# A minibinder on the surface of an FHA domain

The surface covered by this binder ran from two helices near the target's N-terminus, across a strand, to a group of loops, mixing hydrophobic side chains with exposed backbone and acidic groups. The target was an FHA domain protein from Archangiaceae, and the binder was a helical minibinder of 74 residues.

Target sequence: MLLVREVRALAGNLQKEDFLRQVGPFVLVRRPPDPVMERLALRLGAHRTRVARSPASAKMLMAELLQHLDDLGVATLPPIQGSDELHIGRLPDNDLVVDDPSVSKRHAVLRWDALAHRCMLTDMGSRNGTLINAEYIRDANALVSDGDMLSFGDTEFCFLETLSLLSMLQTAHYA

Starting design: SKKEKIEKKALKLLKKNMEKKFKLVAPGISEKKIDEILESYKKEFLADPSNLKPRGAAHFAVKIYGRYLKKQNQ

Modelled complex:
């Protein structure tokens, strides 16, 4: 994973098209542990850092986290020829390796469809399930939208389209 | 050995990705400078098996590039 400070350096030095080329079509922003969230809530006010269950509230939370945390993990999907899939799991041959006991060896796959401009999420038969906004996915392919909170076992990530991420980084400079 | 062949292939992919990314910011950057930067990250890169596949090498090159740009802005 990248760190937020590394993503800011990319955003501050690249034009939009080059940023998209480097980072890919979407990112997963790892939600920090509860102790980190609690310390941030004390500093900023509790309602600004509440756990979000809607895409709009999750994006507001992510904008605050991206502004105040330099070491937040950001998983990217850099383009490679012939692949638009991000494989998620504990095994080291996944694209996003999540080293957490609650995450299955081969947990889930995110698949980007550039023609339709959408992302689909598939659970690969995980033990502890895959959730979108705290609800288990039941279908073979679930639609993922900008600002959705994804859970793989006990680990949480916010799905952001890369242009939303870039906008959040640029808006922080105006505030 | 088999491990050594996998690692050599992965480092070649990493270098290829670094060359592509650095030309956007420093188009005159020398191959020698790229090799120096790569050498400084080689231990970290090889320590994580997830880096040794094509997407992992591409992802790690983005990481190196982000760290390079941060140094240029200090």
């Amino acid at each position: 994973m990248l760190l937020v400070r590394e993503v800011r350096a990319l955003a501050g030095n690249l034009q939009k098209e080059d940023f998209l080329r480097q980072v890919g079509p979407f990112v997963l922003v790892r939600r920090p542990p509860d102790p980190v969230m609690e310390r941030l809530a004390l500093r900023l006010g509790a309602h600004r850092t509440r756990v979000a269950r809607s895409p709009a509230s999750a994006k507001m939370l992510m904008a605050e986290l991206l502004q105040h945390l330099d070491d937040l993990g950001v998983a990217t999907l850099p383009p490679i020829q012939g692949s638009d899939e991000l494989h998620i799991g504990r095994l080291p041959d996944n694209d996003l390796v999540v080293d957490d006991p609650s995450v299955s060896k081969r947990h889930a796959v995110l698949r980007w469809d550039a023609l339709a401009h959408r992302c689909m999420l598939t659970d690969m038969g995980s033990r502890n399930g895959t959730l979108i906004n705290a609800e288990y996915i039941r279908d073979a392919n679930a639609l993922v939208s900008d600002g959705d909170m994804l859970s793989f076992g006990d680990t949480e990530f916010c799905f952001l389209e890369t242009l939303s991420l870039l906008s959040m980084l640029q808006t922080a400079h105006y505030a | 050995s088999k491990k050594e062949k996998i690692e050599k292939k992965a480092l070649k992919l990493l270098k290829k990705n670094m060359e592509k990314k650095f030309k956007l910011v420093a188009p005159g950057i020398s191959e020698k400078k790229i090799d120096e930067i790569l050498e400084s990250y080689k231990k970290e890169f090889l320590a994580d098996p997830s880096n040794l596949k094509p997407r992992g090498a591409a992802h790690f090159a983005v990481k190196i590039y982000g760290r390079y740009l941060k140094k240029q802005n200090q």

Nothing was measured in a lab; every structure and outcome was a computed prediction.

## Trial 1: K16E, D48H, A58Q and H59Q

On the binder's third helix, H59 rested against target M1 and P78, while A58 grazed target P78 and I80. Binder K16 and D48 had no steady partners. With K16E, D48H, A58Q and H59Q, predicted affinity was about retained, and the start remained the running best.

Q58 and Q59 hydrogen-bonded to the backbone of target P79 and T76, respectively, but the set brought no evident net benefit.

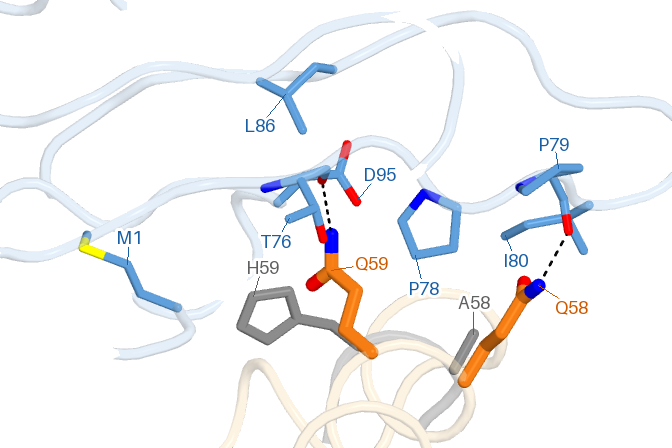
H59Q and A58Q near target T76, P78 and P79, with old side chains gray, new ones orange and target residues blue. Throughout, dashed lines are the polar contacts of just the one model drawn; the text follows the consensus of the predictions, so the two can differ.

## Trial 2: K63V

K63V replaced a third-helix lysine that bonded to target M1's backbone and touched target L2. Against the running best, it was predicted to make a poorer binder.

The variant could not be placed reliably. A short valine cannot supply that hydrogen bond, which may have mattered.

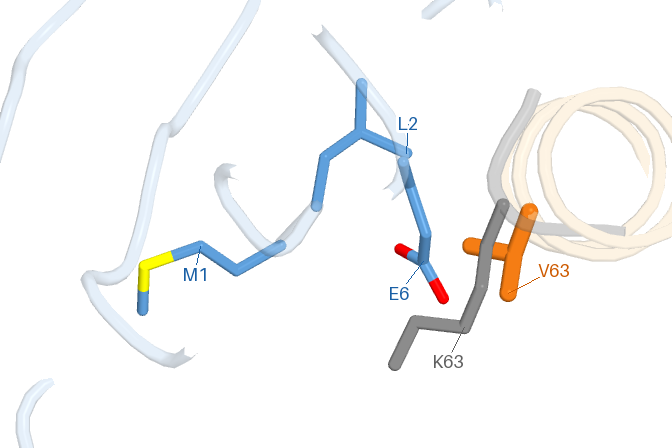
K63V beside target M1, L2 and E6.

## Trial 3: P54Y

P54Y put an aromatic ring early in the third helix, where proline had only brushed target I80. All told, the variant was expected to bind more weakly.

Its position was uncertain, so contacts could not explain the loss.

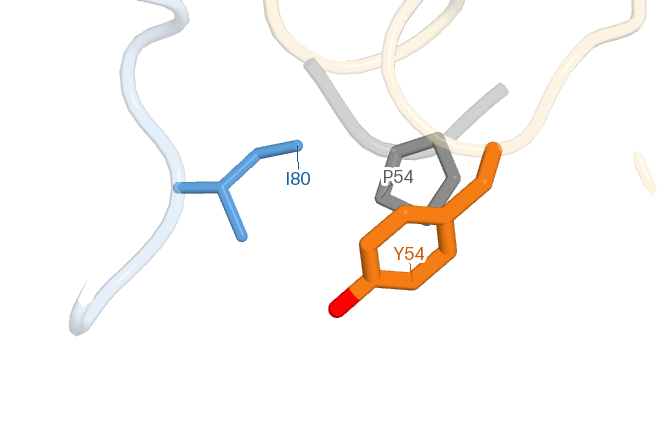
P54Y beside target I80.

## Trial 4: R55Y, A58W, G66W and L69Y

R55Y, A58W, G66W and L69Y added four aromatics to the third helix. R55 had formed a salt bridge with target D95, L69 had lain against target A9, L10 and N13, and the two small residues had skimmed the surface. Predicted affinity diminished.

No dependable complex emerged. Crowding or the missing charge could have been responsible.

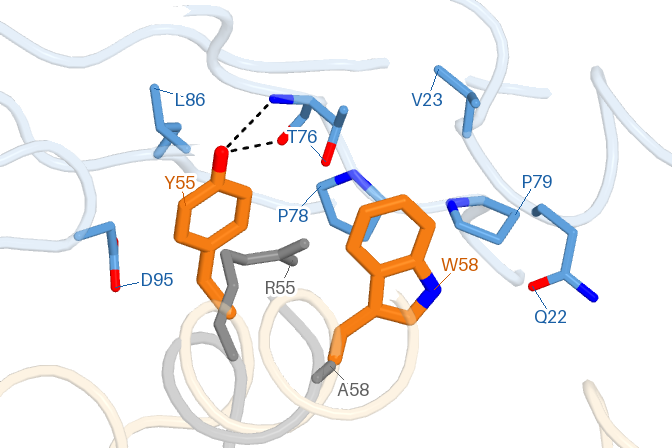
R55Y and A58W near target P78, L86 and D95.

## Trial 5: H59F

H59F swapped the histidine beside target M1 and P78 for a nonpolar ring. It was predicted to leave a poorer binder than the running best.

The binding arrangement was unresolved, though the result suggested that this site preferred a side chain capable of hydrogen bonding.

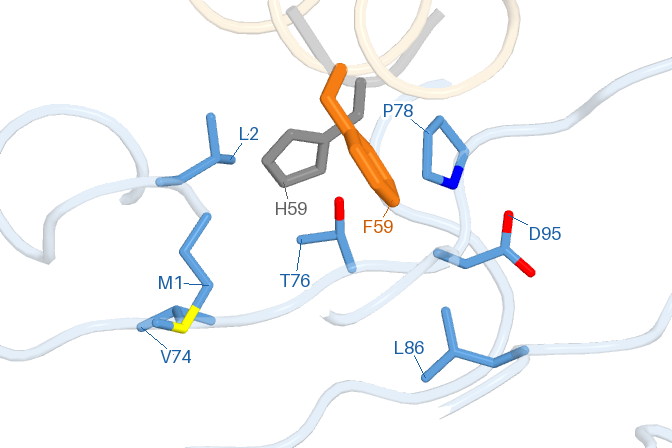
H59F near target M1, T76 and P78.

## Trial 6: H59E

H59E replaced the same histidine with a carboxylate. All told, the variant was predicted to bind far more strongly, and it became the running best.

E59 hydrogen-bonded to the backbone of target M1 and T76 and to T76's side chain, while touching target M1, L2 and P78. Binder R55 also rearranged its contacts. Glutamate probably helped by accepting several hydrogen bonds at once, bridging the target's N-terminus and strand.

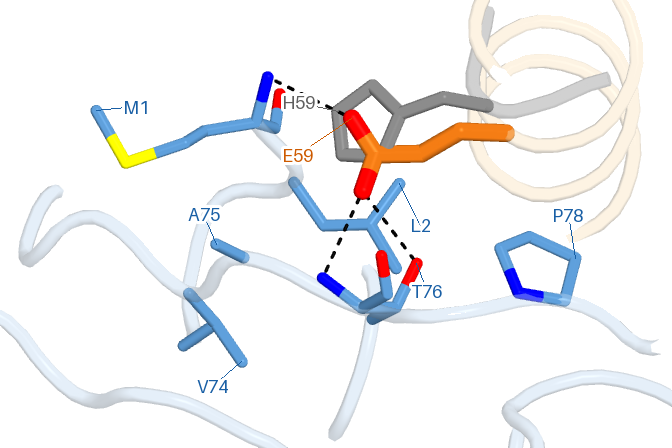
H59E among target M1, L2, T76 and P78.

## Trial 7: K21L, P54S, E59Q and Y65V

K21L, P54S, E59Q and Y65V altered that glutamate, the proline near target I80, a first-helix lysine touching target Q22, and a tyrosine covering target L10, L14 and Q22. Computed affinity fell sharply.

Q59 kept only one of the hydrogen bonds, to target T76's backbone, and V65 scarcely reached target L10. Either loss could have contributed.

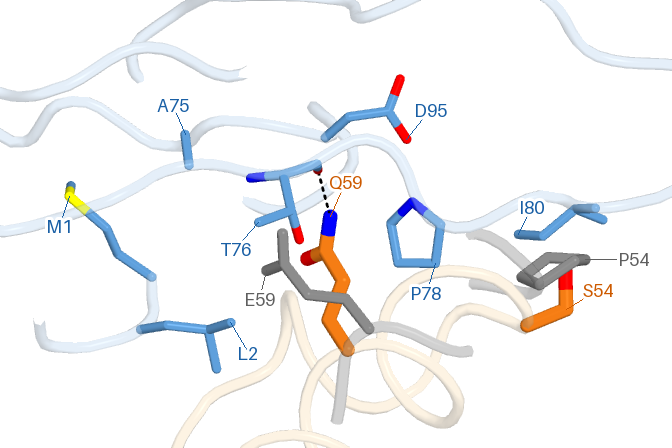
E59Q and P54S near target M1, T76 and I80.

## Trial 8: K70I

K70I changed a lysine late in the third helix that hardly met target R5 and A9. Against the running best, it was predicted to give a much better binder, and it was carried forward with H59E.

I70 nestled against target R5, E6 and A9. Its branched hydrocarbon likely covered the alanine and the nonpolar stems of the charged residues.

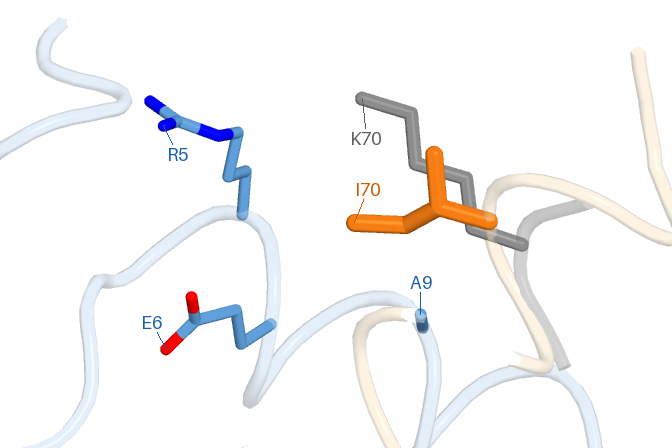
K70I beside target R5, E6 and A9.

## Trial 9: K21L, Y65V, G66A and I70E

K21L, Y65V, G66A and I70E replaced that isoleucine, a glycine skimming the same target helix, and the residues meeting target Q22, L10 and L14. Overall, modelled binding was far weaker.

A66 touched target E6, V65 had no steady partner, and E70 formed a salt bridge with target R5 but left target E6 and A9. The new charge pair apparently could not offset the lost packing.

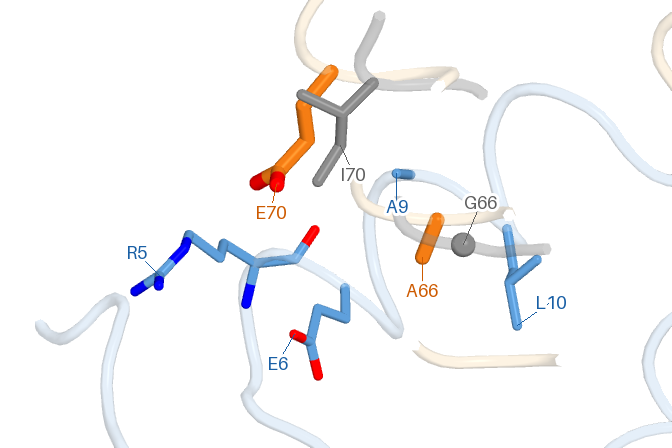
I70E and G66A beside target R5, E6, A9 and L10.

## Trial 10: E59W

E59W exchanged the glutamate linking target M1 and T76 for tryptophan. Predicted affinity dropped far below the running best.

W59 still bonded to target T76 and spread over target L77, P78, P79 and D95, but abandoned the N-terminus. The binder's loop also lost contact with target P92 and D93. Bulk seemed a poor substitute for the polar bridge.

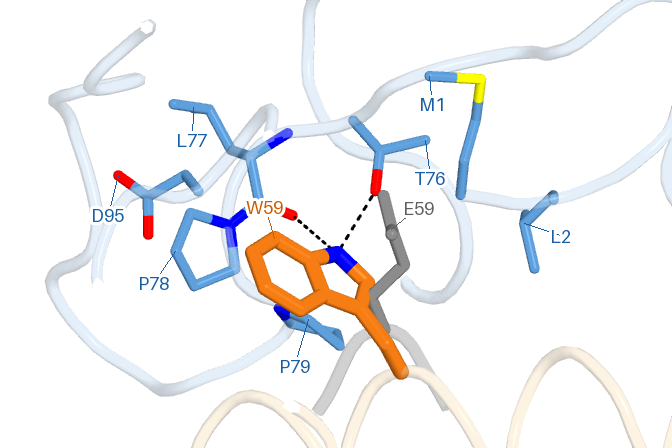
E59W near target M1, T76, L77 and P78.

## Trial 11: R55E

R55E reversed the charge of an arginine that lay along target L77, I80 and D95 and hydrogen-bonded to target P78 and S83. The prediction was a much poorer binder.

E55 merely touched target P78 and I80. Lost hydrogen bonds and a negative charge near acidic target D95 were plausible causes.

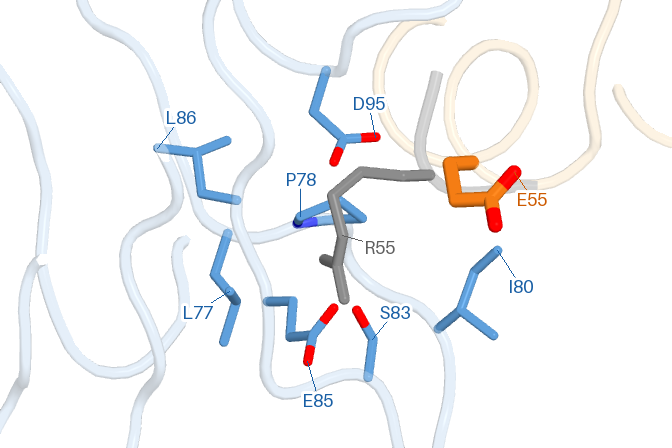
R55E near target P78, I80, S83 and D95.

## Trial 12: L69I

L69I shifted the branch point of the side chain facing target A9, L10 and N13. All told, the variant was expected to bind about as before, and leucine stayed.

I69 met the same three residues, suggesting that this patch accepted either hydrophobic shape.

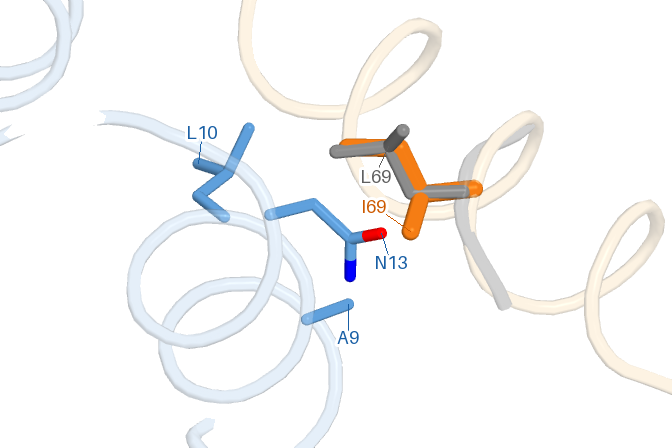
L69I beside target A9, L10 and N13.

## Trial 13: R67K

R67K replaced the third-helix arginine paired with target E6. Computed affinity was essentially retained, and the running best stood.

K67 preserved the salt bridge, so either positive group appeared adequate.

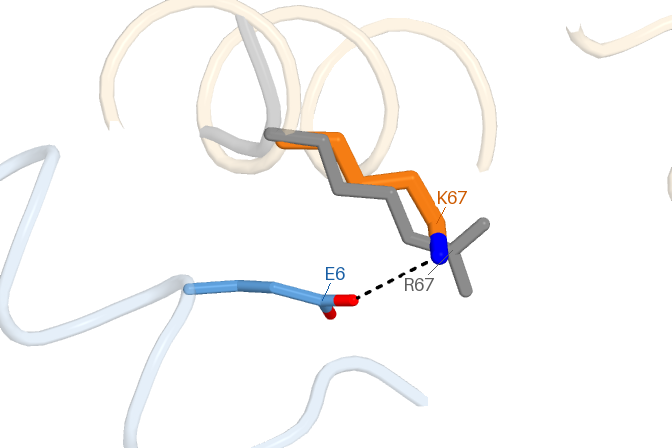
R67K beside target E6.

## Trial 14: K21L, L24K, V62M and Y65V

K21L, L24K, V62M and Y65V spanned the first and third helices. K21 had met target Q22; L24, target R21; V62, target Q22 and P78; and Y65, target L10 and L14. The set was predicted to make a better binder, and all four mutations entered the running best.

M62 reached target L2, L10, Q22, V23 and T76, while K24 formed a salt bridge with target D18. L21 touched target L14 and Q22, and V65 kept target L10. K21L and Y65V had also appeared in two losing sets, so context seemed important. Perhaps methionine filled space beside the smaller valine, but no mutation was isolated.

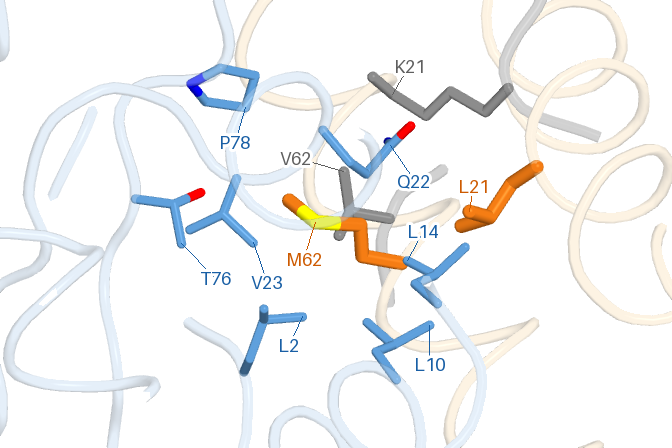
V62M and K21L among target L2, L10, L14, Q22 and V23.

## Trial 15: L69P

L69P put proline into the third helix, opposite target A9, L10 and N13. Overall, the variant was modelled as binding more weakly.

P69 made no lasting contact, and binder I70 slid from target R5 and E6 toward target N13. Lacking a backbone amide hydrogen, proline probably distorted the helix.

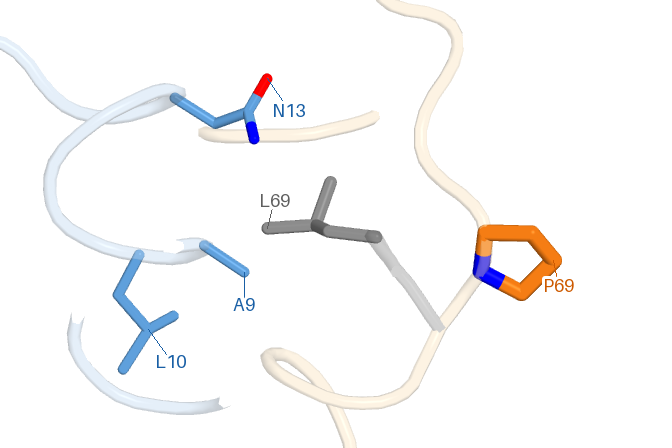
L69P near target A9, L10 and N13.

## Trial 16: K24E, R55M, A58V and E59D

K24E, R55M, A58V and E59D changed the salt-bridge partners of target D18 and D95, the alanine against target P78, and the link between target M1 and T76. Predicted affinity diminished.

E24 brought like charge close to target D18, M55 kept only packing contacts, and D59 no longer reached target T76. V58 added target I80, but the polar losses together likely outweighed that gain.

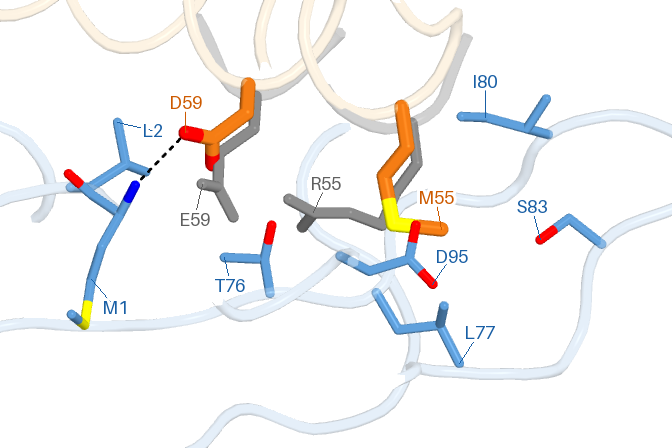
R55M and E59D near target M1, T76, I80 and D95.

## Trial 17: K63Y

K63Y replaced a lysine that now bonded to target M1's backbone and paired with target E6. It was predicted to leave binding about unchanged, and it was not kept.

Y63 lay against target M1, L2 and E6. That packing may have compensated for lost polar contacts, something the shorter valine perhaps could not do in the starting design.

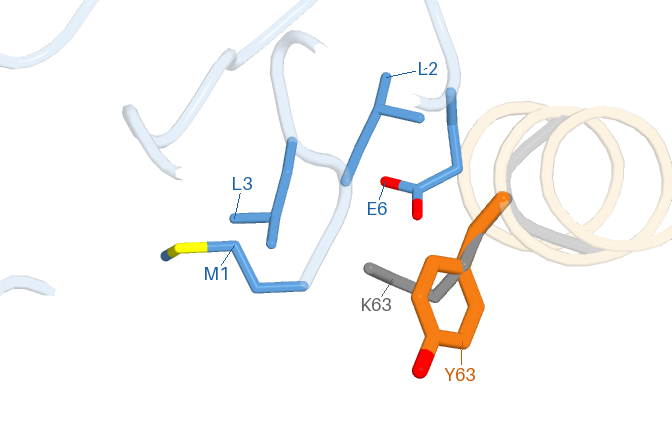
K63Y beside target M1, L2 and E6.

## What this target wanted from a binder

The best design overall came from trial 14 and carried K21L, L24K, H59E, V62M, Y65V and K70I. Its predicted binding far exceeded the start's, and its interface was confidently modelled.

Final design: SKKEKIEKKALKLLKKNMEKLFKKVAPGISEKKIDEILESYKKEFLADPSNLKPRGAAEFAMKIVGRYLIKQNQ

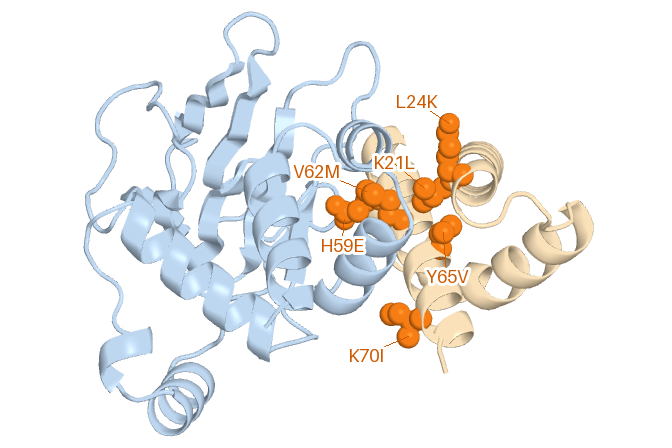
The final complex, with the target pale blue, the binder pale orange and side chains that differ from the start as orange spheres.

The predictions favored an interface carried by the binder's third helix. Single mutations gave the clearest support to glutamate at 59, bridging target M1 and T76; isoleucine at 70, against the target's N-terminal helix; and arginine over glutamate at 55, beside target D95. Leucine or isoleucine suited binder position 69, arginine or lysine suited 67, and a long side chain such as lysine or tyrosine suited 63. Hydrophobic L21, M62 and V65 on the binder, with K24 facing target D18, were favored only as a group.

The predictions argued against phenylalanine or tryptophan at binder position 59, tyrosine at 54, valine at 63 and proline at 69. They also disfavored an acid facing target D95 and, less certainly, one facing target D18.